Target, a DUF1476 domain-containing protein from Alphaproteobacteria: MTTFDDRKNAFEKKYAHDEEMLFKAVARRNRLVGLWAAELLGKSGSEADAYAKEIVLADLKLPGPDDVIERLEADLGARADAATIRAKLDELLPVAKAQLIAELDDQEG

Starting binder, a 119-residue nanobody, numbered sequentially rather than by an antibody scheme: QVQLVESGGGMVQPGGSLRLSCAASGFTFSDYDMSWVRRAPGKGPEWVSYIDDESTRILYADSVKGRFTISRDNAKNTLYLQMNSLKPEDTALYYCARFDDEYGFMGYWGQGTQVTVSS

The site is mostly helical, with hydrophobic residues set among charged ones. Target Phe23, Val56, Leu57 and Leu60 initially meet binder Pro45, Trp47, Tyr50, Phe99 and Met106. Binder Asp33, Arg39 and Arg57 form salt bridges with target Lys53, Glu20 and Glu54, respectively.

All structures and binding outcomes here are computed, not measured. Each trial modifies the incumbent, the best design so far.

Trial 1. Would S55G/G104L/F105Y be predicted to mature affinity?

Prediction: Yes, and the variant becomes the incumbent. In CDR3, Gly104 only grazes target Ala27, whereas Leu104 lies against target Arg31 and Val56. Tyr105 meets target Lys24, where phenylalanine has no lasting partner. Position 55 in CDR2 makes no stable contact either way. Framework Trp47 trades target Lys61 for Phe23, Val56 and Leu57. Added packing may help, but no single replacement can take the credit.

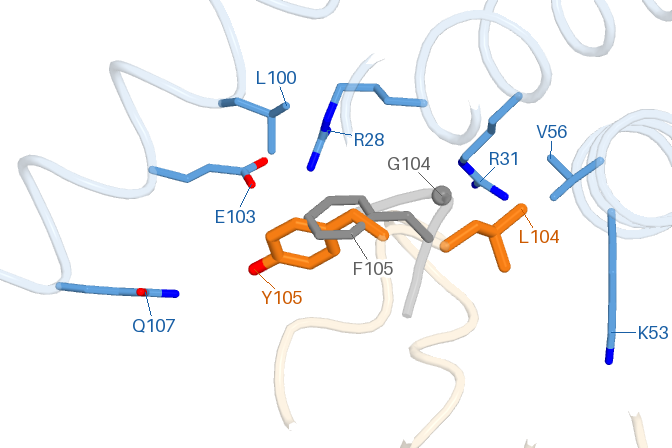
G104L/F105Y near target Arg31, Val56 and Leu100, with old side chains gray, new ones orange and target residues blue. Dashes in these pictures mark polar contacts in a single prediction; the text goes by what most predictions agree on, which may be fewer bonds.

Trial 2. Should the Y50Q/Y105D/M106L variant be expected to bind less or more avidly than the incumbent?

Prediction: Less avidly. In CDR2, Tyr50 hydrogen-bonds to target Lys53 and rests on Leu57, while Gln50 merely brushes that leucine. Binder Asp105 exchanges packing on target Lys24 for a salt bridge to Arg28, and Leu106 keeps methionine's contact with target Phe23. Binder Trp47 loses its recent hydrophobic gains. The new charge pair apparently cannot repay the lost packing.

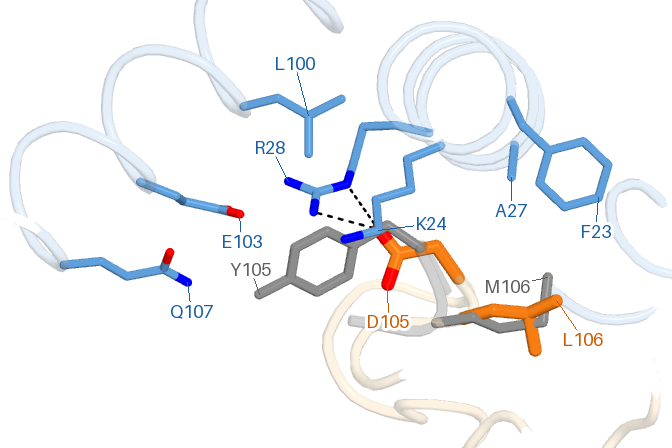
Y105D/M106L near target Phe23, Lys24 and Arg28.

Trial 3. What would you expect Y50Q/Y103K to do to binding strength, if anything?

Prediction: Probably weaken it greatly. The binder gives up Tyr50, with its hydrogen bond and packing, and CDR3 Tyr103, which skims target Arg28, Arg31 and Glu103. The variant cannot be placed reliably, so its contacts are unknown. Y50Q appears in two setbacks, making it a suspect without isolating it.

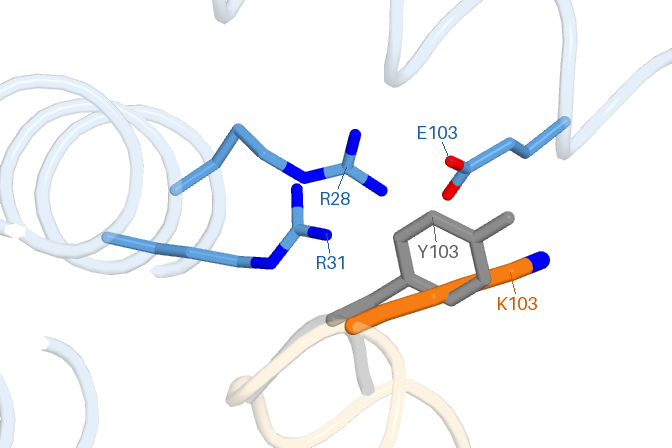
Y103K near target Arg28, Arg31 and Glu103.

Trial 4. Is the R57E variant modelled as a poorer binder than the incumbent?

Prediction: Yes, a poorer binder. Arg57 in CDR2 forms a salt bridge with target Glu54; glutamate only grazes target Leu57. Binder Trp47 and Leu59 also lose packing. Reversing the charge removes an attraction, which likely explains the decline.

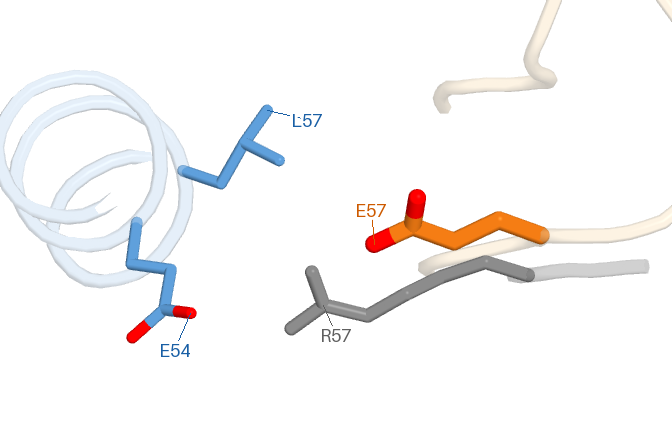
R57E near target Glu54 and Leu57.

Trial 5. Is complex formation predicted to be favoured or disfavoured by R57N?

Prediction: Disfavoured. The shorter, neutral asparagine loses the bridge to target Glu54 and finds no lasting partner, although the backbone of binder Gly107 gains a hydrogen bond to target Lys24. Simply avoiding a negative charge at position 57 seems insufficient.

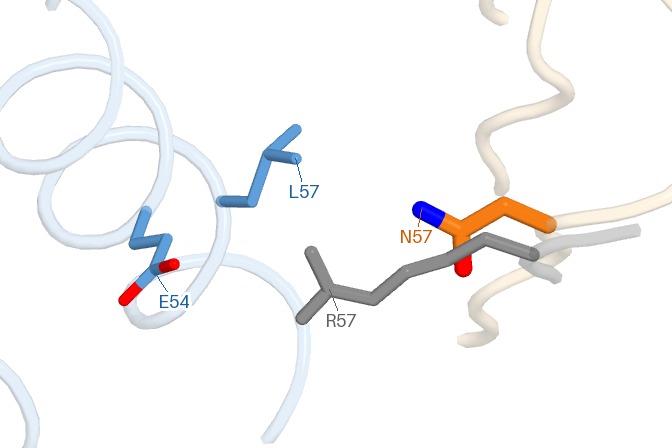
R57N beside target Glu54 and Leu57.

Trial 6. Would R57V be expected to mature affinity?

Prediction: No, it erodes affinity sharply. Valine cannot pair with target Glu54 and makes no stable contact. Binder Trp47 and Leu59 lose packing, while Met106 picks up target Leu60. Loss of the salt bridge fits all three replacements of Arg57, but the contacts do not explain why valine fares worst.

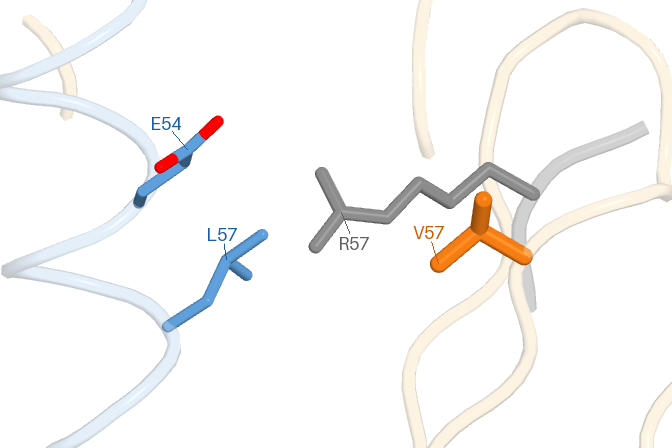
R57V with target Glu54 and Leu57.

Trial 7. Is the L59T/Y103M variant predicted to bind less or more avidly than the incumbent?

Prediction: Far less avidly. Leu59 in CDR2 spans target Leu57 and Leu60, but the smaller, more polar threonine reaches only Leu60. Binder Met103 keeps tyrosine's faint contacts with target Arg28 and Glu103 and loses that with Arg31. Thinner hydrophobic cover may matter, though either replacement could be responsible.

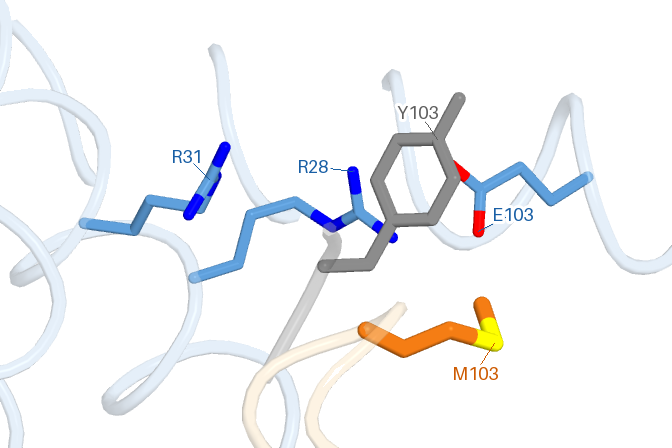
Y103M near target Arg28, Arg31 and Glu103.

Trial 8. What effect, if any, would you expect D33I/L59N/F99Y to have on binding strength?

Prediction: Probably a large weakening. In the incumbent, CDR1 Asp33 pairs with target Lys53, Leu59 covers target Leu57 and Leu60, and CDR3 Phe99 presses against target Lys53, Val56 and Leu57. No dependable arrangement emerges for the variant. Removing a charge partner while adding polar groups at hydrophobic contacts is a plausible cause.

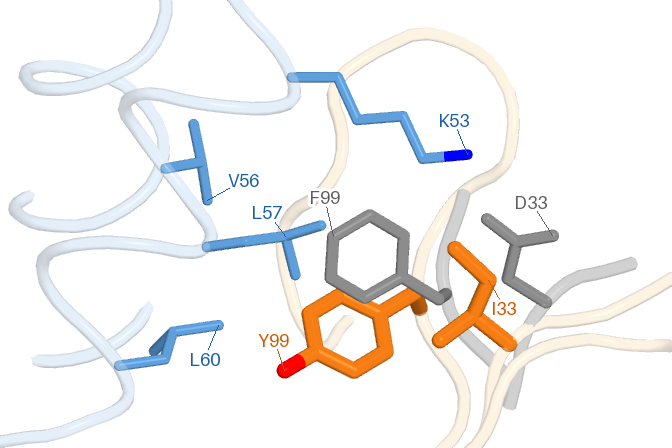
D33I/F99Y near target Lys53, Val56, Leu57 and Leu60.

Trial 9. Is the Y103R/G107D variant expected to be a poorer binder than the incumbent?

Prediction: No, it is a better binder, and both replacements carry forward. Binder Arg103 turns tyrosine's glancing contact with target Glu103 into a salt bridge, despite lying near the positive target Arg28. Binder Asp107, like glycine, only brushes target Lys24, and Phe99 loses contact with target Leu57. The bridge is a reasonable explanation, but the two CDR3 replacements are not tested apart.

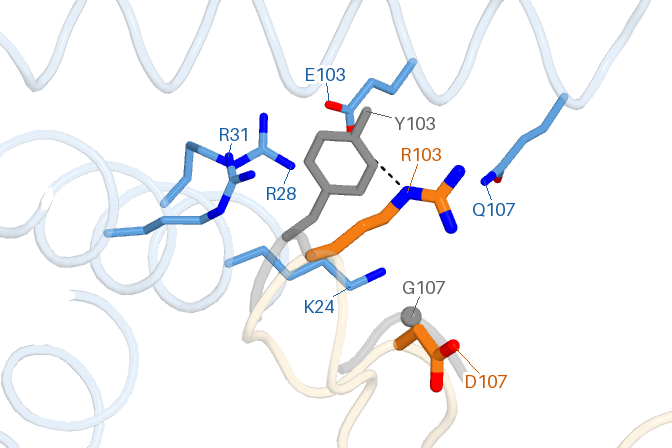
Y103R/G107D near target Lys24, Arg28 and Glu103.

Trial 10. Is modelled complex formation favoured or disfavoured by Y50E/D101Q/Y105D?

Prediction: Strongly disfavoured. Binder Tyr50 and CDR3 Asp101 engage target Lys53 through a hydrogen bond and a salt bridge, and binder Tyr105 lies against target Lys24 and Leu100. The variant's placement is too uncertain to assign contacts. Losing two aromatic rings and a charge pair together may be too costly.

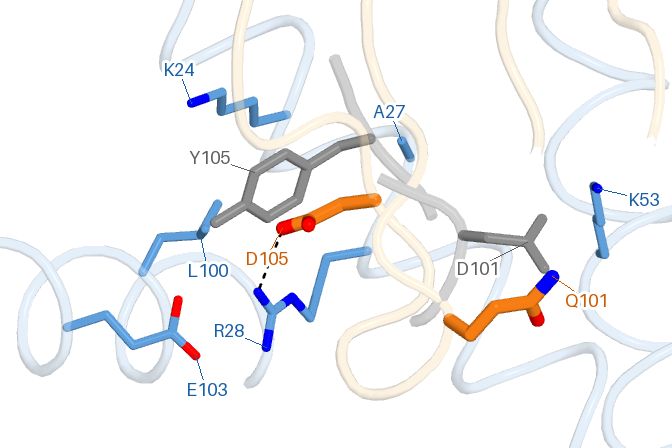
D101Q/Y105D near target Lys24, Lys53 and Leu100.

Trial 11. Would E102T be predicted to mature affinity?

Prediction: No, affinity stays about flat, and the incumbent remains. Glutamate and threonine at this CDR3 position both just skim target Arg31, suggesting that neither side chain contributes much.

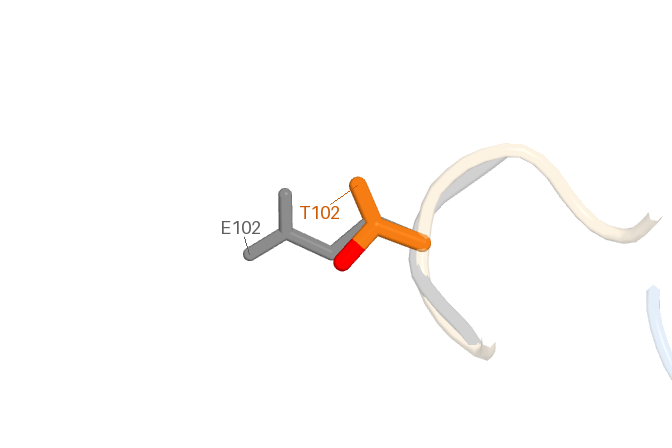
E102T, with no target residue close enough to draw.

Trial 12. Would you expect the F99Y/Y105N/D107N variant to bind less or more avidly than the incumbent?

Prediction: Much less avidly. Binder Tyr99 loses phenylalanine's packing on target Val56 and only grazes Leu60. Binder Asn105 gives up target Lys24 and Leu100 for faint contacts with Arg28 and Glu103, and Asn107 has no regular partner. Binder Asp101 also loses its salt bridge, and Trp109 its contact with target Glu20. CDR3 appears to loosen broadly.

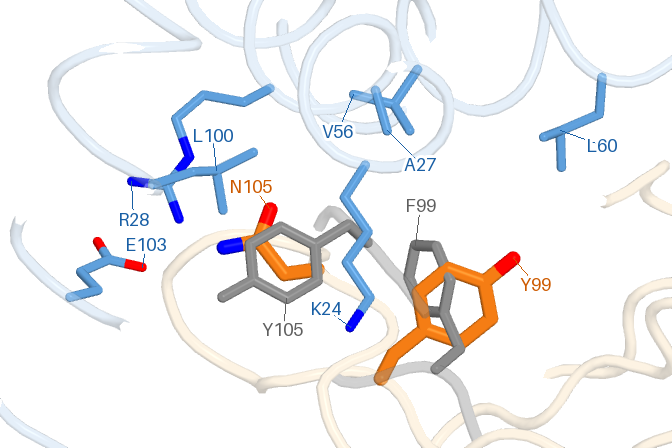
F99Y/Y105N near target Lys24, Val56, Leu60 and Leu100.

Trial 13. What is D33F/Y50H/R57E expected to do to binding strength, if anything?

Prediction: Probably weaken it severely. The replacements remove the binder's Asp33 and Arg57 bridges to target Lys53 and Glu54, along with the Tyr50 ring. No trustworthy geometry results, so new contacts cannot be read, but the outcome agrees with the cost of R57E alone.

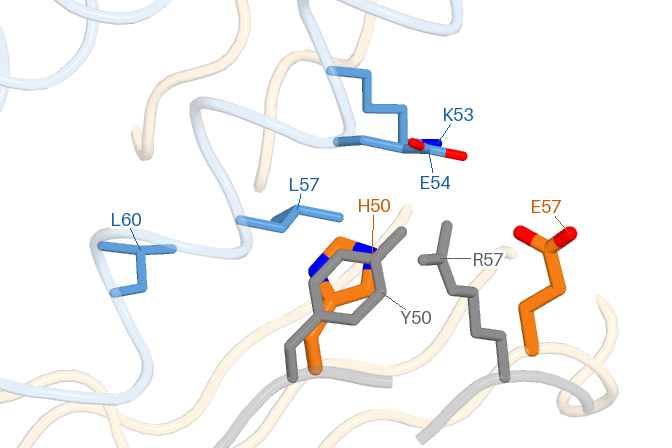
Y50H/R57E near target Lys53, Glu54 and Leu57.

Trial 14. Is the L104F/Y105F/M106L variant computed to be a poorer binder than the incumbent?

Prediction: Yes, a poorer one. Binder Phe104 retains leucine's contacts with target Arg31, Ala52, Lys53 and Val56, and Leu106 still meets target Phe23. Binder Phe105, lacking the hydroxyl, keeps target Lys24 but exchanges Leu100 for Arg28, while Phe99 regains target Leu57. These modest shifts do not clearly explain the loss.

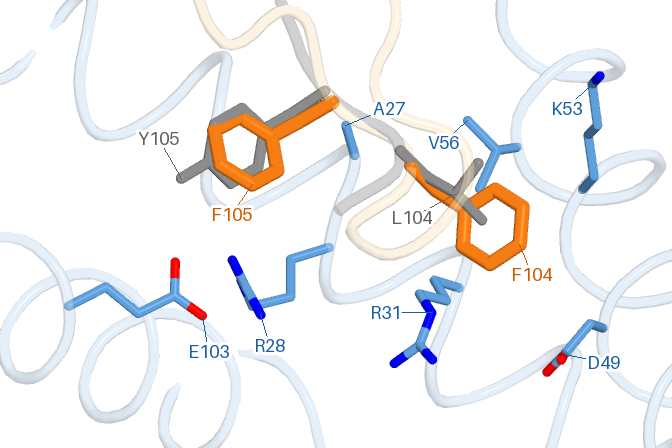
L104F/Y105F near target Arg28, Arg31, Lys53 and Val56.

Trial 15. Is Y50F/R57W predicted to favour or disfavour complex formation?

Prediction: It strongly disfavours it. Binder Phe50 contacts target Lys53 and Leu57 but cannot make tyrosine's hydrogen bond. Binder Trp57 lies against target Asp49 and Lys53 instead of pairing with Glu54, and the nanobody sits differently. Packing seems a poor substitute for these polar links.

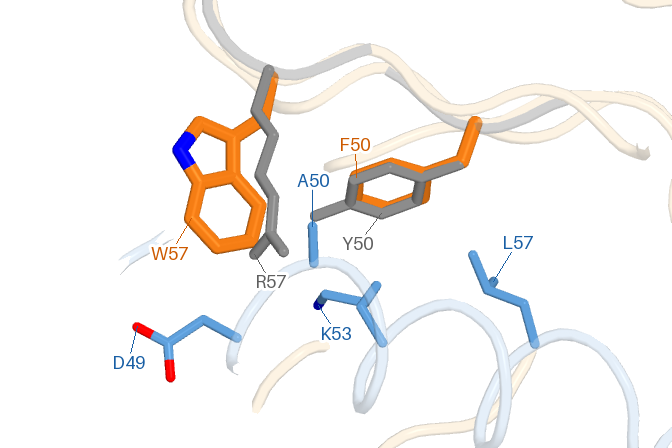
Y50F/R57W near target Asp49, Lys53 and Leu57, with the old binder laid onto the new pose.

Trial 16. Would L104G be expected to mature affinity?

Prediction: Yes, and the variant becomes the incumbent. Leucine's packing on target Arg31, Ala52, Lys53 and Val56 gives way to light contacts. However, backbone hydrogen bonds now link binder Asp101 and Glu102 to target Arg31, and binder Arg103 to target Arg28. Small, flexible glycine may let CDR3 settle as leucine and phenylalanine cannot. This reversal suggests that trial 1 owes its gain to S55G or F105Y, though the loop has since changed.

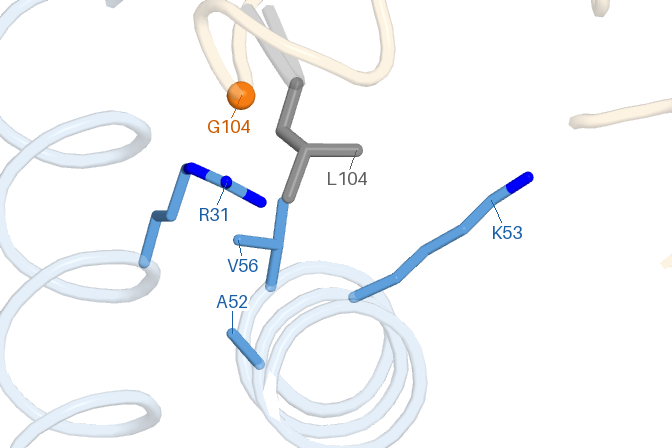
L104G near target Arg31, Ala52, Lys53 and Val56.

The best design overall carries S55G/Y103R/F105Y/G107D and is predicted to bind far better than the start: QVQLVESGGGMVQPGGSLRLSCAASGFTFSDYDMSWVRRAPGKGPEWVSYIDDEGTRILYADSVKGRFTISRDNAKNTLYLQMNSLKPEDTALYYCARFDDERGYMDYWGQGTQVTVSS

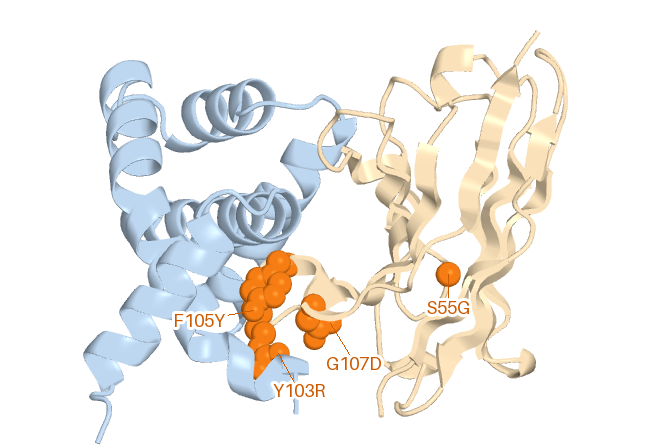
The final complex, with the target pale blue, the binder pale orange and side chains that differ from the start as orange spheres.

The predictions favour a binder that covers the target's hydrophobic patch and pairs with the surrounding charges. Framework Trp47 spans target Phe23, Val56, Leu57 and Leu60. Binder Val37, Pro45, Met106 and Trp109 gather on Phe23, while binder Tyr50, Leu59 and Phe99 cover the rest with aromatic or aliphatic side chains.

Among the charges, binder Arg57 opposite target Glu54 has the clearest support. The favoured design also offers target Lys53 two acids, Asp33 and Asp101, and offers target Glu103 a salt bridge from Arg103 and a hydrogen bond from Tyr105, though these positions are tested only in combinations. Glycine is preferred at binder position 104, and position 102 tolerates threonine.

The predictions argue against removing these salt bridges, replacing binder Tyr50 or Tyr105, making positions 59 or 99 more polar, and adding bulk at 104 at the expense of backbone hydrogen bonds.